Client: The target is the bacterial mitomycin resistance protein: MPPPRPESSRSPLLKLQVLPNVGASVAGDLVRLGILSPAQLKGRDPYRMYDQLCRKDGVRHDPCLIDVFISITEIARGKRAQPWWHFTARRKAALKKRGSASMR

My starting minibinder is: EDAFREFVEYMEKNKDGHQRDFFLGFISQFPELKEVVEELKKKERVELEDFKELFKLYPEEMEKAFKEFRKMMKEARQ

Modelled complex:
């Protein structure tokens, strides 16, 4: 059987890069998460996306990647596009809460 | 003079390619750089060498932007 179809992979990469804050590296992340178009971000949880990506890649990615994921999932929900670094404070608060909420 | 070399060293220390995406988003906020950044983003993959011309053509702007970017990233990671 032939190898995977590179044309399909490249096509989603180009489509995803129309999103603000998304370049080639982030687009590749989204493809590995099974997200092949901007519409498929609707309903996705940016914190779960980050955790799944880190698990898949076997590394802890830069936490600023969460800020990018927040920005693009908000766009998918119909929100105004914002620079990724505007979400840093929200991300830090959410991670602290999620860590605390998991403890008993 | 050697701001680009510092930039490359910084980006290579942060081994995943996400730093280029973060930086491109960051510098697009500066009016002097916005149009050239938009042209650069039309490439399927922006490489570190692509920034060399920006540092040559806009040395003060890029040096300021890179300094502010490093400060912001340090705070964002803390």
């Amino acid at each position: 059987m032939p190898p995977p179809r590179p044309e399909s992979s490249r096509s989603p990469l180009l489509k995803l890069q129309v999103l603000p804050n998304v370049g080639a590296s982030v687009a590749g992340d989204l493809v590995r998460l099974g997200i092949l178009s901007p519409a498929q971000l609707k309903g996705r949880d940016p914190y779960r996306m980050y955790d799944q990506l880190c698990r898949k890649d076997g590394v802890r990615h830069d936490p600023c990647l969460i800020d990018v994921f927040i920005s693009i999932t908000e766009i998918a929900r119909g929100k105004r596009a914002q620079p990724w670094w505007h979400f840093t404070a929200r991300r830090k608060a959410a991670l602290k809460k999620r860590g605390s909420a998991s403890m008993r | 003079e050697d701001a680009f070399r510092e930039f490359v060293e910084y980006m290579e220390k942060n081994k995943d390619g996400h730093q280029r995406d973060f930086f491109l988003g960051f510098i697009s906020q500066f009016p002097e750089l916005k149009e050239v950044v938009e042209e650069l983003k039309k490439k399927e993959r922006v490489e570190l060498e692509d920034f060399k011309e920006l540092f040559k053509l806009y040395p003060e702007e890029m040096e300021k932007a890179f300094k502010e970017f490093r400060k912001m990233m340090k705070e964002a990671r803390q």

Consultant: The structures and outcomes discussed here are all computed predictions about the interface, not measurements.

Client: In binder helix 5, Glu75 makes a backbone hydrogen bond with target Lys92. Is E75D expected to be affinity-enhancing or affinity-reducing?

Consultant: Expected to be neither. Asp75 keeps that bond, which probably depends little on side-chain length. The parent sequence stays.

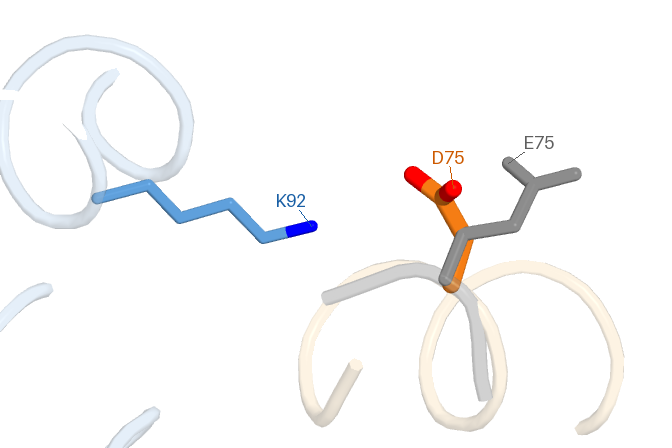
E75D near target Lys92, with the old side chain gray, the new one orange and target residues blue. Dashes in these pictures mark polar contacts in a single prediction; only those that persist from model to model count as bonds in the text.

Client: Does F22Y+E75D render the binder less effective? Phe22, in helix 2, rests against target Asp62, Cys64, Leu65, Val68 and Trp84, with a backbone hydrogen bond to Trp84.

Consultant: No, about equally effective in the predictions, so neither replacement is kept. Tyr22 gains a hydrogen bond to the target's Leu65 backbone but loses the Leu65 packing and Trp84 bond. Asp75 adds a salt bridge to target Lys92. Gains and losses may cancel.

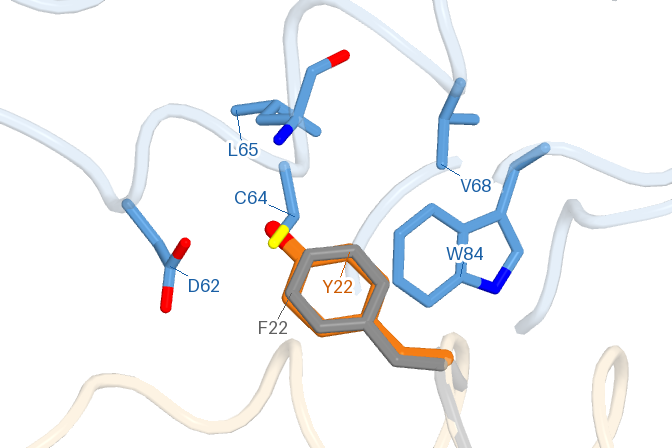
F22Y among target Asp62, Cys64, Leu65, Val68 and Trp84.

Client: Suppose I introduce R77S in helix 5, where Arg77 lies against target Asp62 and forms a salt bridge. What happens to binding?

Consultant: Predicted binding increases, and this becomes the parent sequence. Ser77 hydrogen-bonds to Asp62, and binder Asp16 gains a hydrogen bond to target His61. A short polar group may fit here more easily than a long, flexible one.

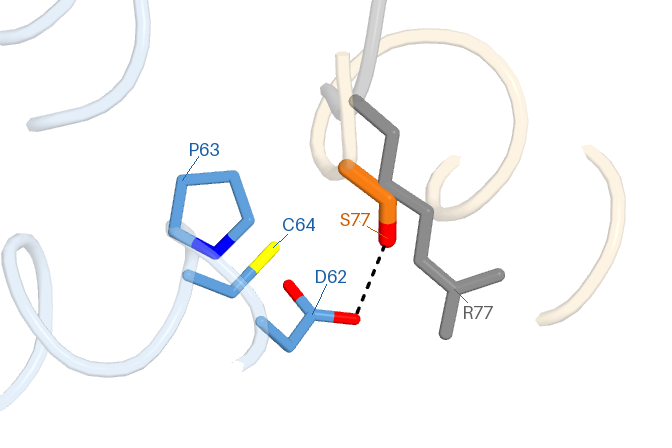
R77S beside target Asp62, Pro63 and Cys64.

Client: Is D21L+F22Q expected to raise or lower affinity? Besides Phe22, it replaces binder Asp21, which nestles against target Gly23, Ser25 and Val26 and hydrogen-bonds to their backbone.

Consultant: Expected to lower it greatly, with no reliable bound arrangement emerging. Leucine's side chain cannot accept hydrogen bonds, and glutamine is a poor substitute for a ring against a nonpolar surface. Either could be responsible.

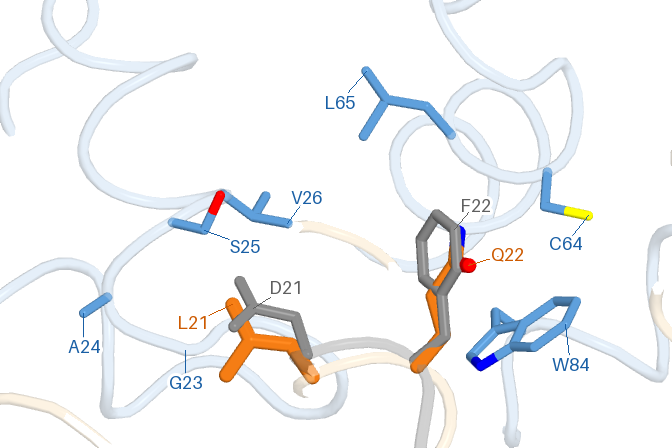
D21L+F22Q with target Gly23, Ala24, Ser25, Val26, Cys64, Leu65 and Trp84.

Client: Binder loop residues Lys15 and Phe30 have no consistent contact with the target. Does K15P+F30N make the binder less effective?

Consultant: No, it is predicted to be more effective, and both enter the parent sequence. Neither new residue holds a target contact, but binder Gln29 now meets target Pro83, while Asp16 loses its bond to target His61. Altered loop shape may help, though the contacts don't settle it.

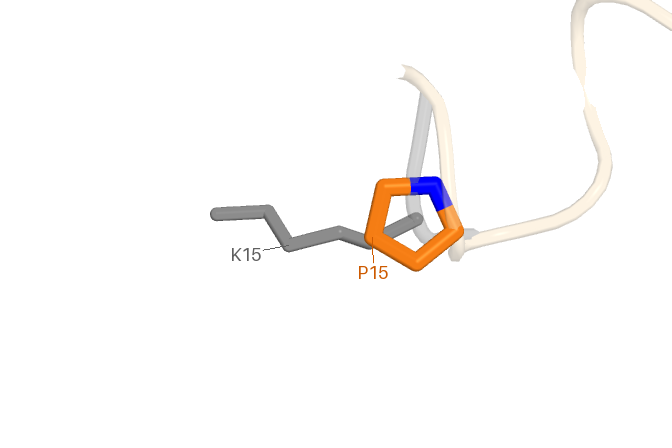
K15P, with no target residue close enough to show.

Client: What happens if I introduce F22Y alone now? Phe22 still occupies the target patch from Asp62 to Val68, alongside Trp84.

Consultant: Predicted binding decreases. Tyr22 keeps the packing and hydrogen-bonds to target Asp62 and the Leu65 backbone, but binder Gln19 loses its bond to Asp62. The hydroxyl may merely trade one interaction for another, consistent with its bringing no gain earlier.

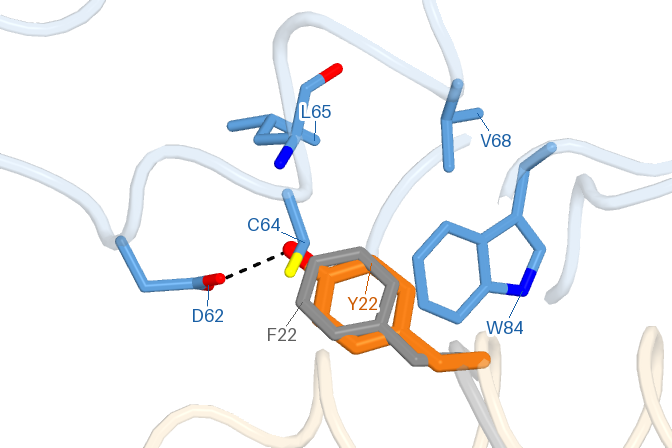
F22Y with target Asp62, Cys64, Leu65, Val68 and Trp84.

Client: Gly25 in helix 2 grazes target Asn21 and Trp85, and Met72 in helix 5 leans on target Trp84 and Trp85. Should G25L+M72I enhance or reduce affinity?

Consultant: It is expected to reduce it sharply. Ile72 retains both tryptophans, and Leu25 presses against target Asn21 and Val22. Meanwhile, binder Asp16, Phe22 and Gln29 lose contact with target Ser25, Leu65 and Pro83, respectively. Leucine may wedge helix 2 away, though isoleucine could share the blame.

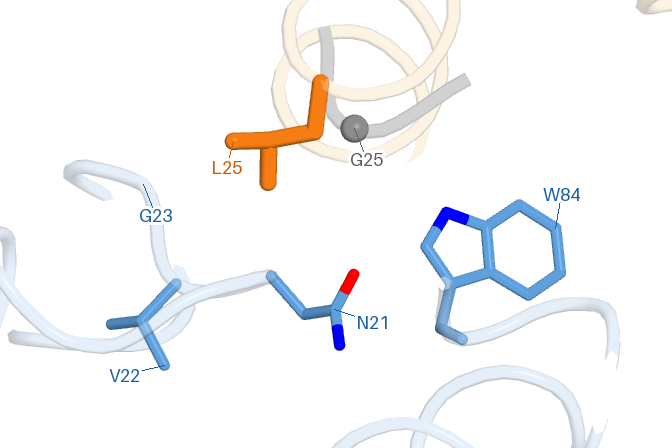
G25L near target Asn21, Val22, Gly23 and Trp84.

Client: Does G17A+D21S+A76L leave the binder less effective? Gly17 and Ala76 make backbone hydrogen bonds with target Ser25 and Arg91, respectively, and Asp21 grips the target backbone around Ser25.

Consultant: Yes, far less effective, as modelled. Leu76 adds packing against target Trp84, Trp85 and Thr88, but Ala17 and Ser21 only brush the target, and binder Asp16 and His18 lose touch with target Ser25. Serine is probably too short to replace aspartate's bonds, although its effect isn't isolated.

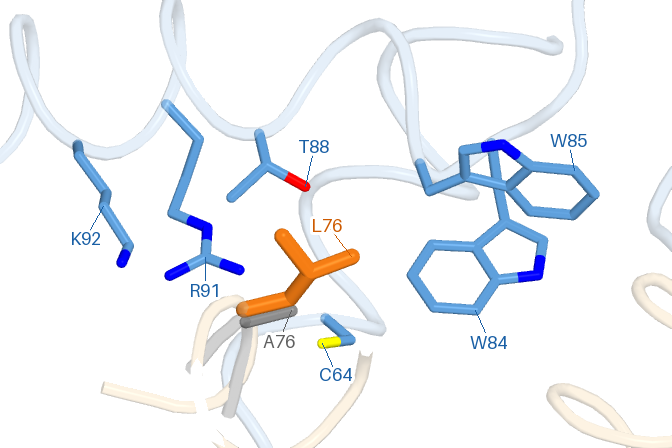
A76L with target Cys64, Trp84, Trp85, Thr88, Arg91 and Lys92.

Client: Say I introduce Q29M+S77T. Gln29 in helix 2 touches target Pro83 and Trp85, and Ser77 bonds to target Asp62. What happens?

Consultant: Computed binding decreases. Met29 keeps the same neighbors, while Thr77 sits against target Pro63 without the Asp62 bond. That lost bond is a plausible cause, but methionine may contribute.

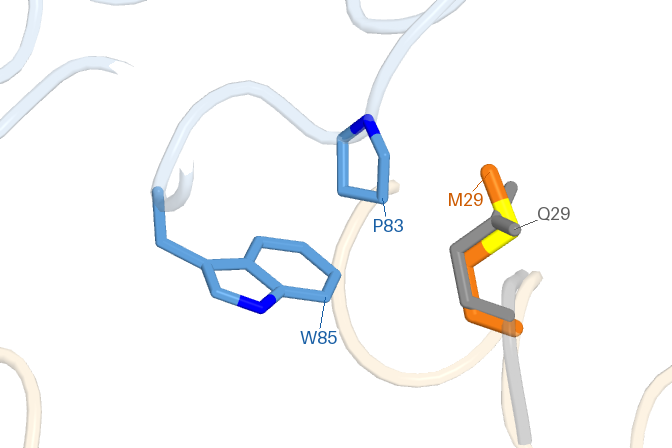
Q29M against target Pro83 and Trp85.

Client: In the binder's loops, Asp16 has a backbone hydrogen bond with target Ser25, and Arg45 touches target Ala24. Gly25 skims the target. Is D16N+G25A+R45V expected to enhance or reduce affinity?

Consultant: Expected to enhance it, and all three join the parent sequence. Asn16 and Val45 preserve those contacts, and Ala25 lightly touches target Trp84 as well as Asn21 and Trp85. Binder Arg20 gains a hydrogen bond to target Ser25, which Gly17 and His18 release. Alanine may fill a small gap, but this variant cannot apportion credit.

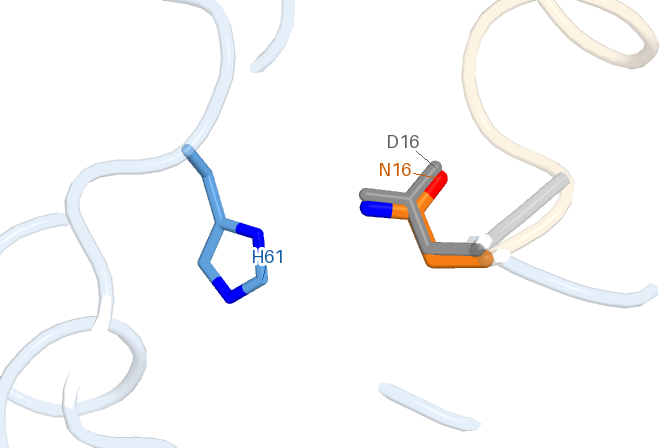
D16N near target His61.

Client: Does G17T+R20K+F22L render the binder less effective? Gly17 now just brushes target Ser25, Arg20 bonds to it, and Phe22 sits in its usual patch.

Consultant: Yes, much less effective, by prediction. Thr17 makes a backbone bond with Ser25, but Lys20 has no lasting contact, and Leu22 retains only target Trp84. Binder Asn16, Gln19 and Gln78 lose hydrogen bonds too. Leucine probably cannot span the surface the ring covers, though the other replacements may matter.

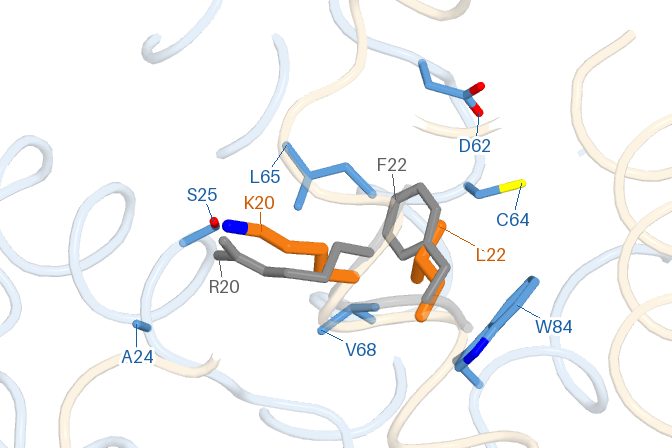
R20K+F22L with target Ala24, Ser25, Asp62, Cys64, Leu65, Val68 and Trp84.

Client: What happens with R20K+A25I+E75R? Arg20 bonds to target Ser25, Ala25 grazes target Asn21 and the tryptophans, and Glu75 has its backbone bond with target Lys92.

Consultant: Predicted binding drops steeply. Lys20 again loses Ser25, and Ile25 pushes against Asn21 and Trp84. Binder Phe22 and Gln78 lose backbone bonds with target Trp84 and Arg91. Arg75 keeps its bond but puts positive charge near Lys92. Crowding at binder position 25 would fit the leucine result, without being the only possible cause.

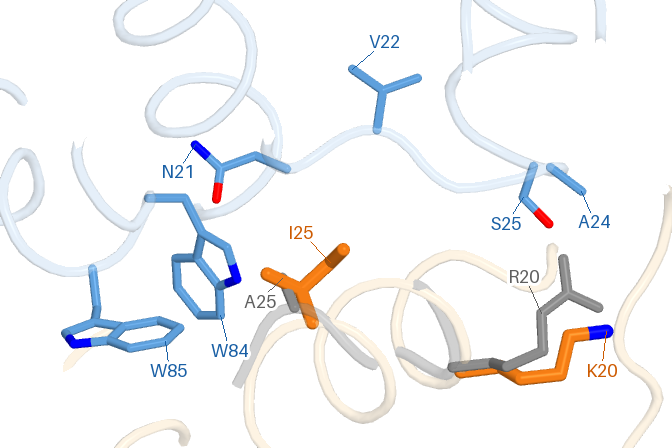
R20K+A25I with target Asn21, Val22, Ala24, Ser25, Trp84 and Trp85.

Client: Ser28 in helix 2 and Leu54 in helix 4 make no regular target contact. Is S28A+L54I expected to strengthen or weaken binding?

Consultant: Expected to do neither, so the parent sequence stands. The new residues also stay clear of the target, which likely explains it.

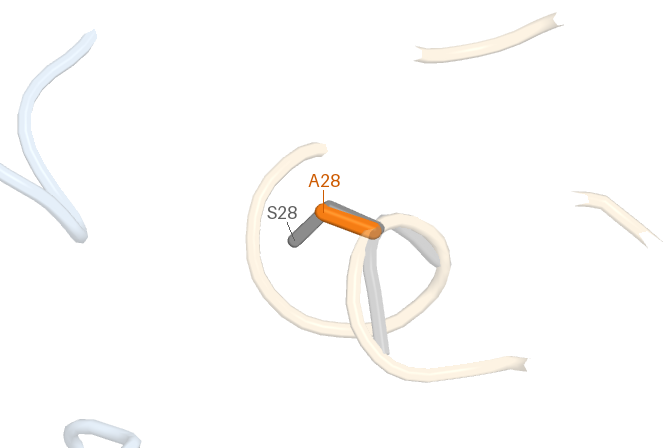
S28A, with no target residue near enough to draw.

Client: Does E9K+E75D make the binder less effective? Glu9 in helix 1 is off the interface, and Glu75 bonds to target Lys92.

Consultant: No, the predictions make it about equally effective, and it isn't adopted. Lys9 remains off the interface, and Asp75 adds a salt bridge to Lys92. Competition from water may limit that bridge's value.

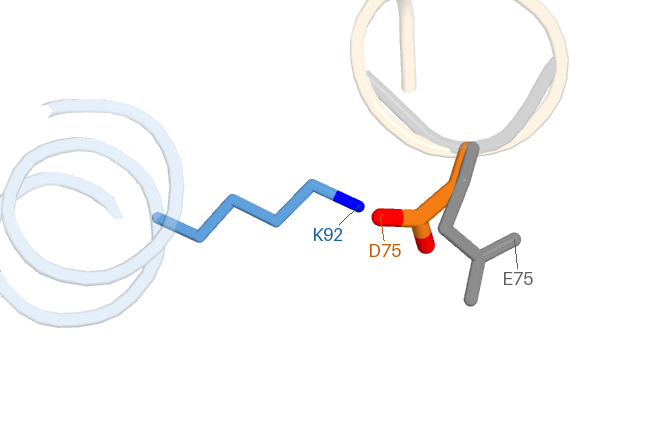
E75D next to target Lys92.

Client: Suppose I introduce M72L+E75D, with Met72 on target Trp84 and Trp85 and Glu75 at target Lys92. What happens to binding?

Consultant: Modelled binding stays put, as does the parent sequence. Leu72 covers both tryptophans, Asp75 forms its salt bridge, and binder Ala76 reaches Trp84. The extra contacts apparently add little.

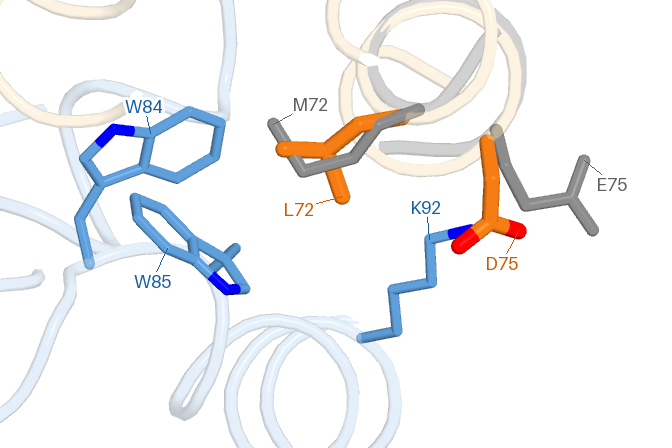
M72L+E75D with target Trp84, Trp85 and Lys92.

Client: Ala25 makes only glancing contact with target Asn21, Trp84 and Trp85. Is A25G expected to be enhancing or reducing?

Consultant: Expected to be strongly reducing. Gly25 still skims Asn21 and Trp85 but misses Trp84. This isolates alanine's methyl group, and the effect exceeds what such light contact suggests. Alanine probably steadies helix 2 as well as filling a narrow space.

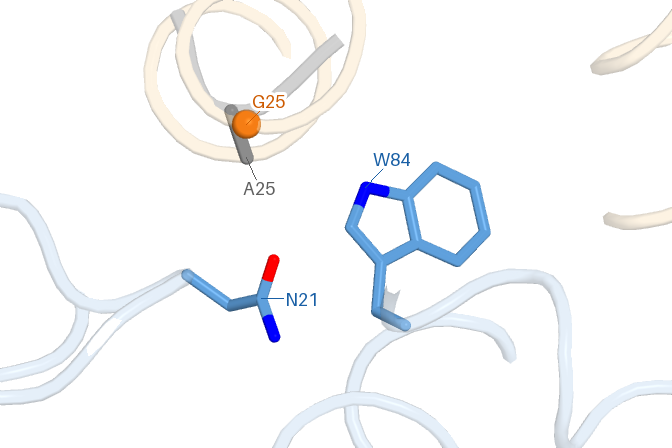
A25G near target Asn21 and Trp84.

Client: Does M72L alone, replacing the methionine against target Trp84 and Trp85, render the binder less effective?

Consultant: No, about equally effective as computed, and methionine stays. Leucine touches the same rings, so either nonpolar side chain seems adequate.

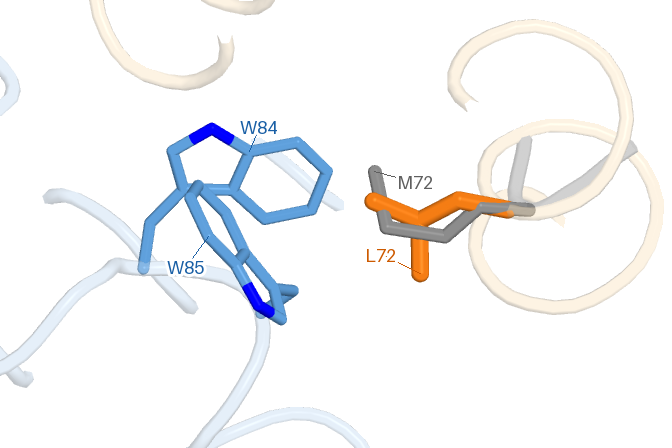
M72L against target Trp84 and Trp85.

Client: What happens if I introduce K56E+M72L+E75D? Lys56 in helix 4 has no stable target contact, while Met72 and Glu75 meet the target's tryptophans and Lys92.

Consultant: Predicted binding holds level, so nothing is carried forward. Leu72 keeps its packing, Asp75 bridges to Lys92, and binder Ala76 touches target Trp84 again. Glu56 is probably too remote for its reversed charge to matter.

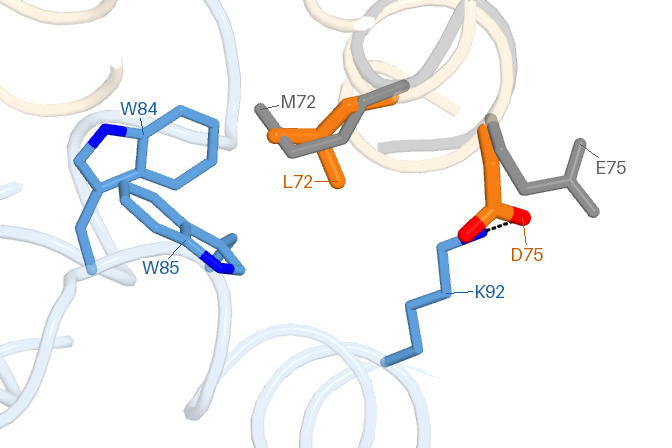
M72L+E75D beside target Trp84, Trp85 and Lys92.

Client: Asp2 in helix 1 makes no steady contact with the target. Is D2T expected to enhance or reduce affinity?

Consultant: Expected to do neither, presumably because Thr2 also lies outside the interface. The parent sequence is unchanged.

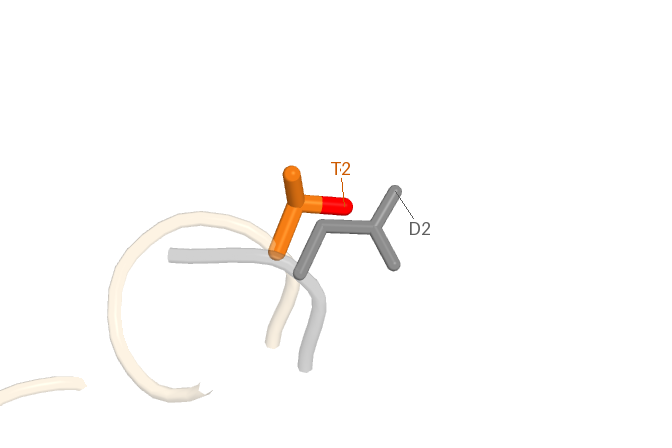
D2T, with no target residue within drawing range.

Client: Which design comes out best overall?

Consultant: The one carrying K15P+D16N+G25A+F30N+R45V+S77S's predecessor replacement, R77S. It has a confidently modelled interface and is predicted to bind far better than the start: EDAFREFVEYMEKNPNGHQRDFFLAFISQNPELKEVVEELKKKEVVELEDFKELFKLYPEEMEKAFKEFRKMMKEASQ

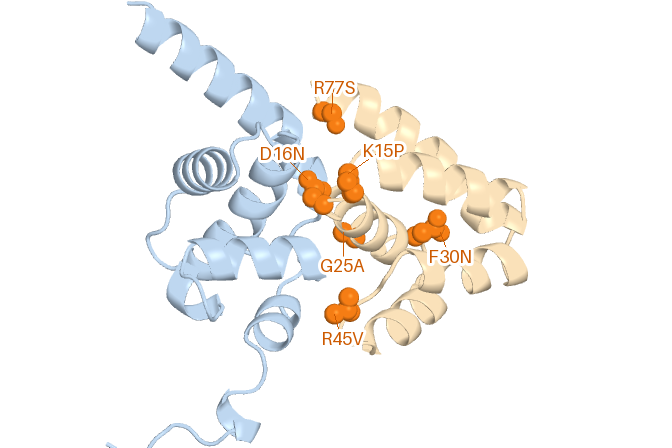
The whole final complex, with the target pale blue, the binder pale orange and side chains differing from the start as orange spheres.

Client: What does this target want from a binder?

Consultant: The predictions favor a nonpolar center on target Cys64, Leu65, Val68, Trp84 and Trp85. The binder supplies phenylalanine at 22, supported by Phe26, Met73 and either methionine or leucine at 72. Position 25 favors alanine: glycine is much worse, and so are the variants carrying leucine or isoleucine.

Around that center, they favor well-placed polar groups. Binder Asp21 holds the target backbone at Ser25 and Val26, Arg20 bonds to target Ser25, and His18 to target Asp29. Gln19 and a small serine at 77 engage target Asp62, while the binder's tail makes backbone bonds with target Arg91 and Lys92.

The predictions argue against tyrosine at binder position 22 and, from combined replacements only, against losing its ring, Asp21 or Arg20. Extra contacts are no guarantee, since a salt bridge to target Lys92 brings no clear predicted gain.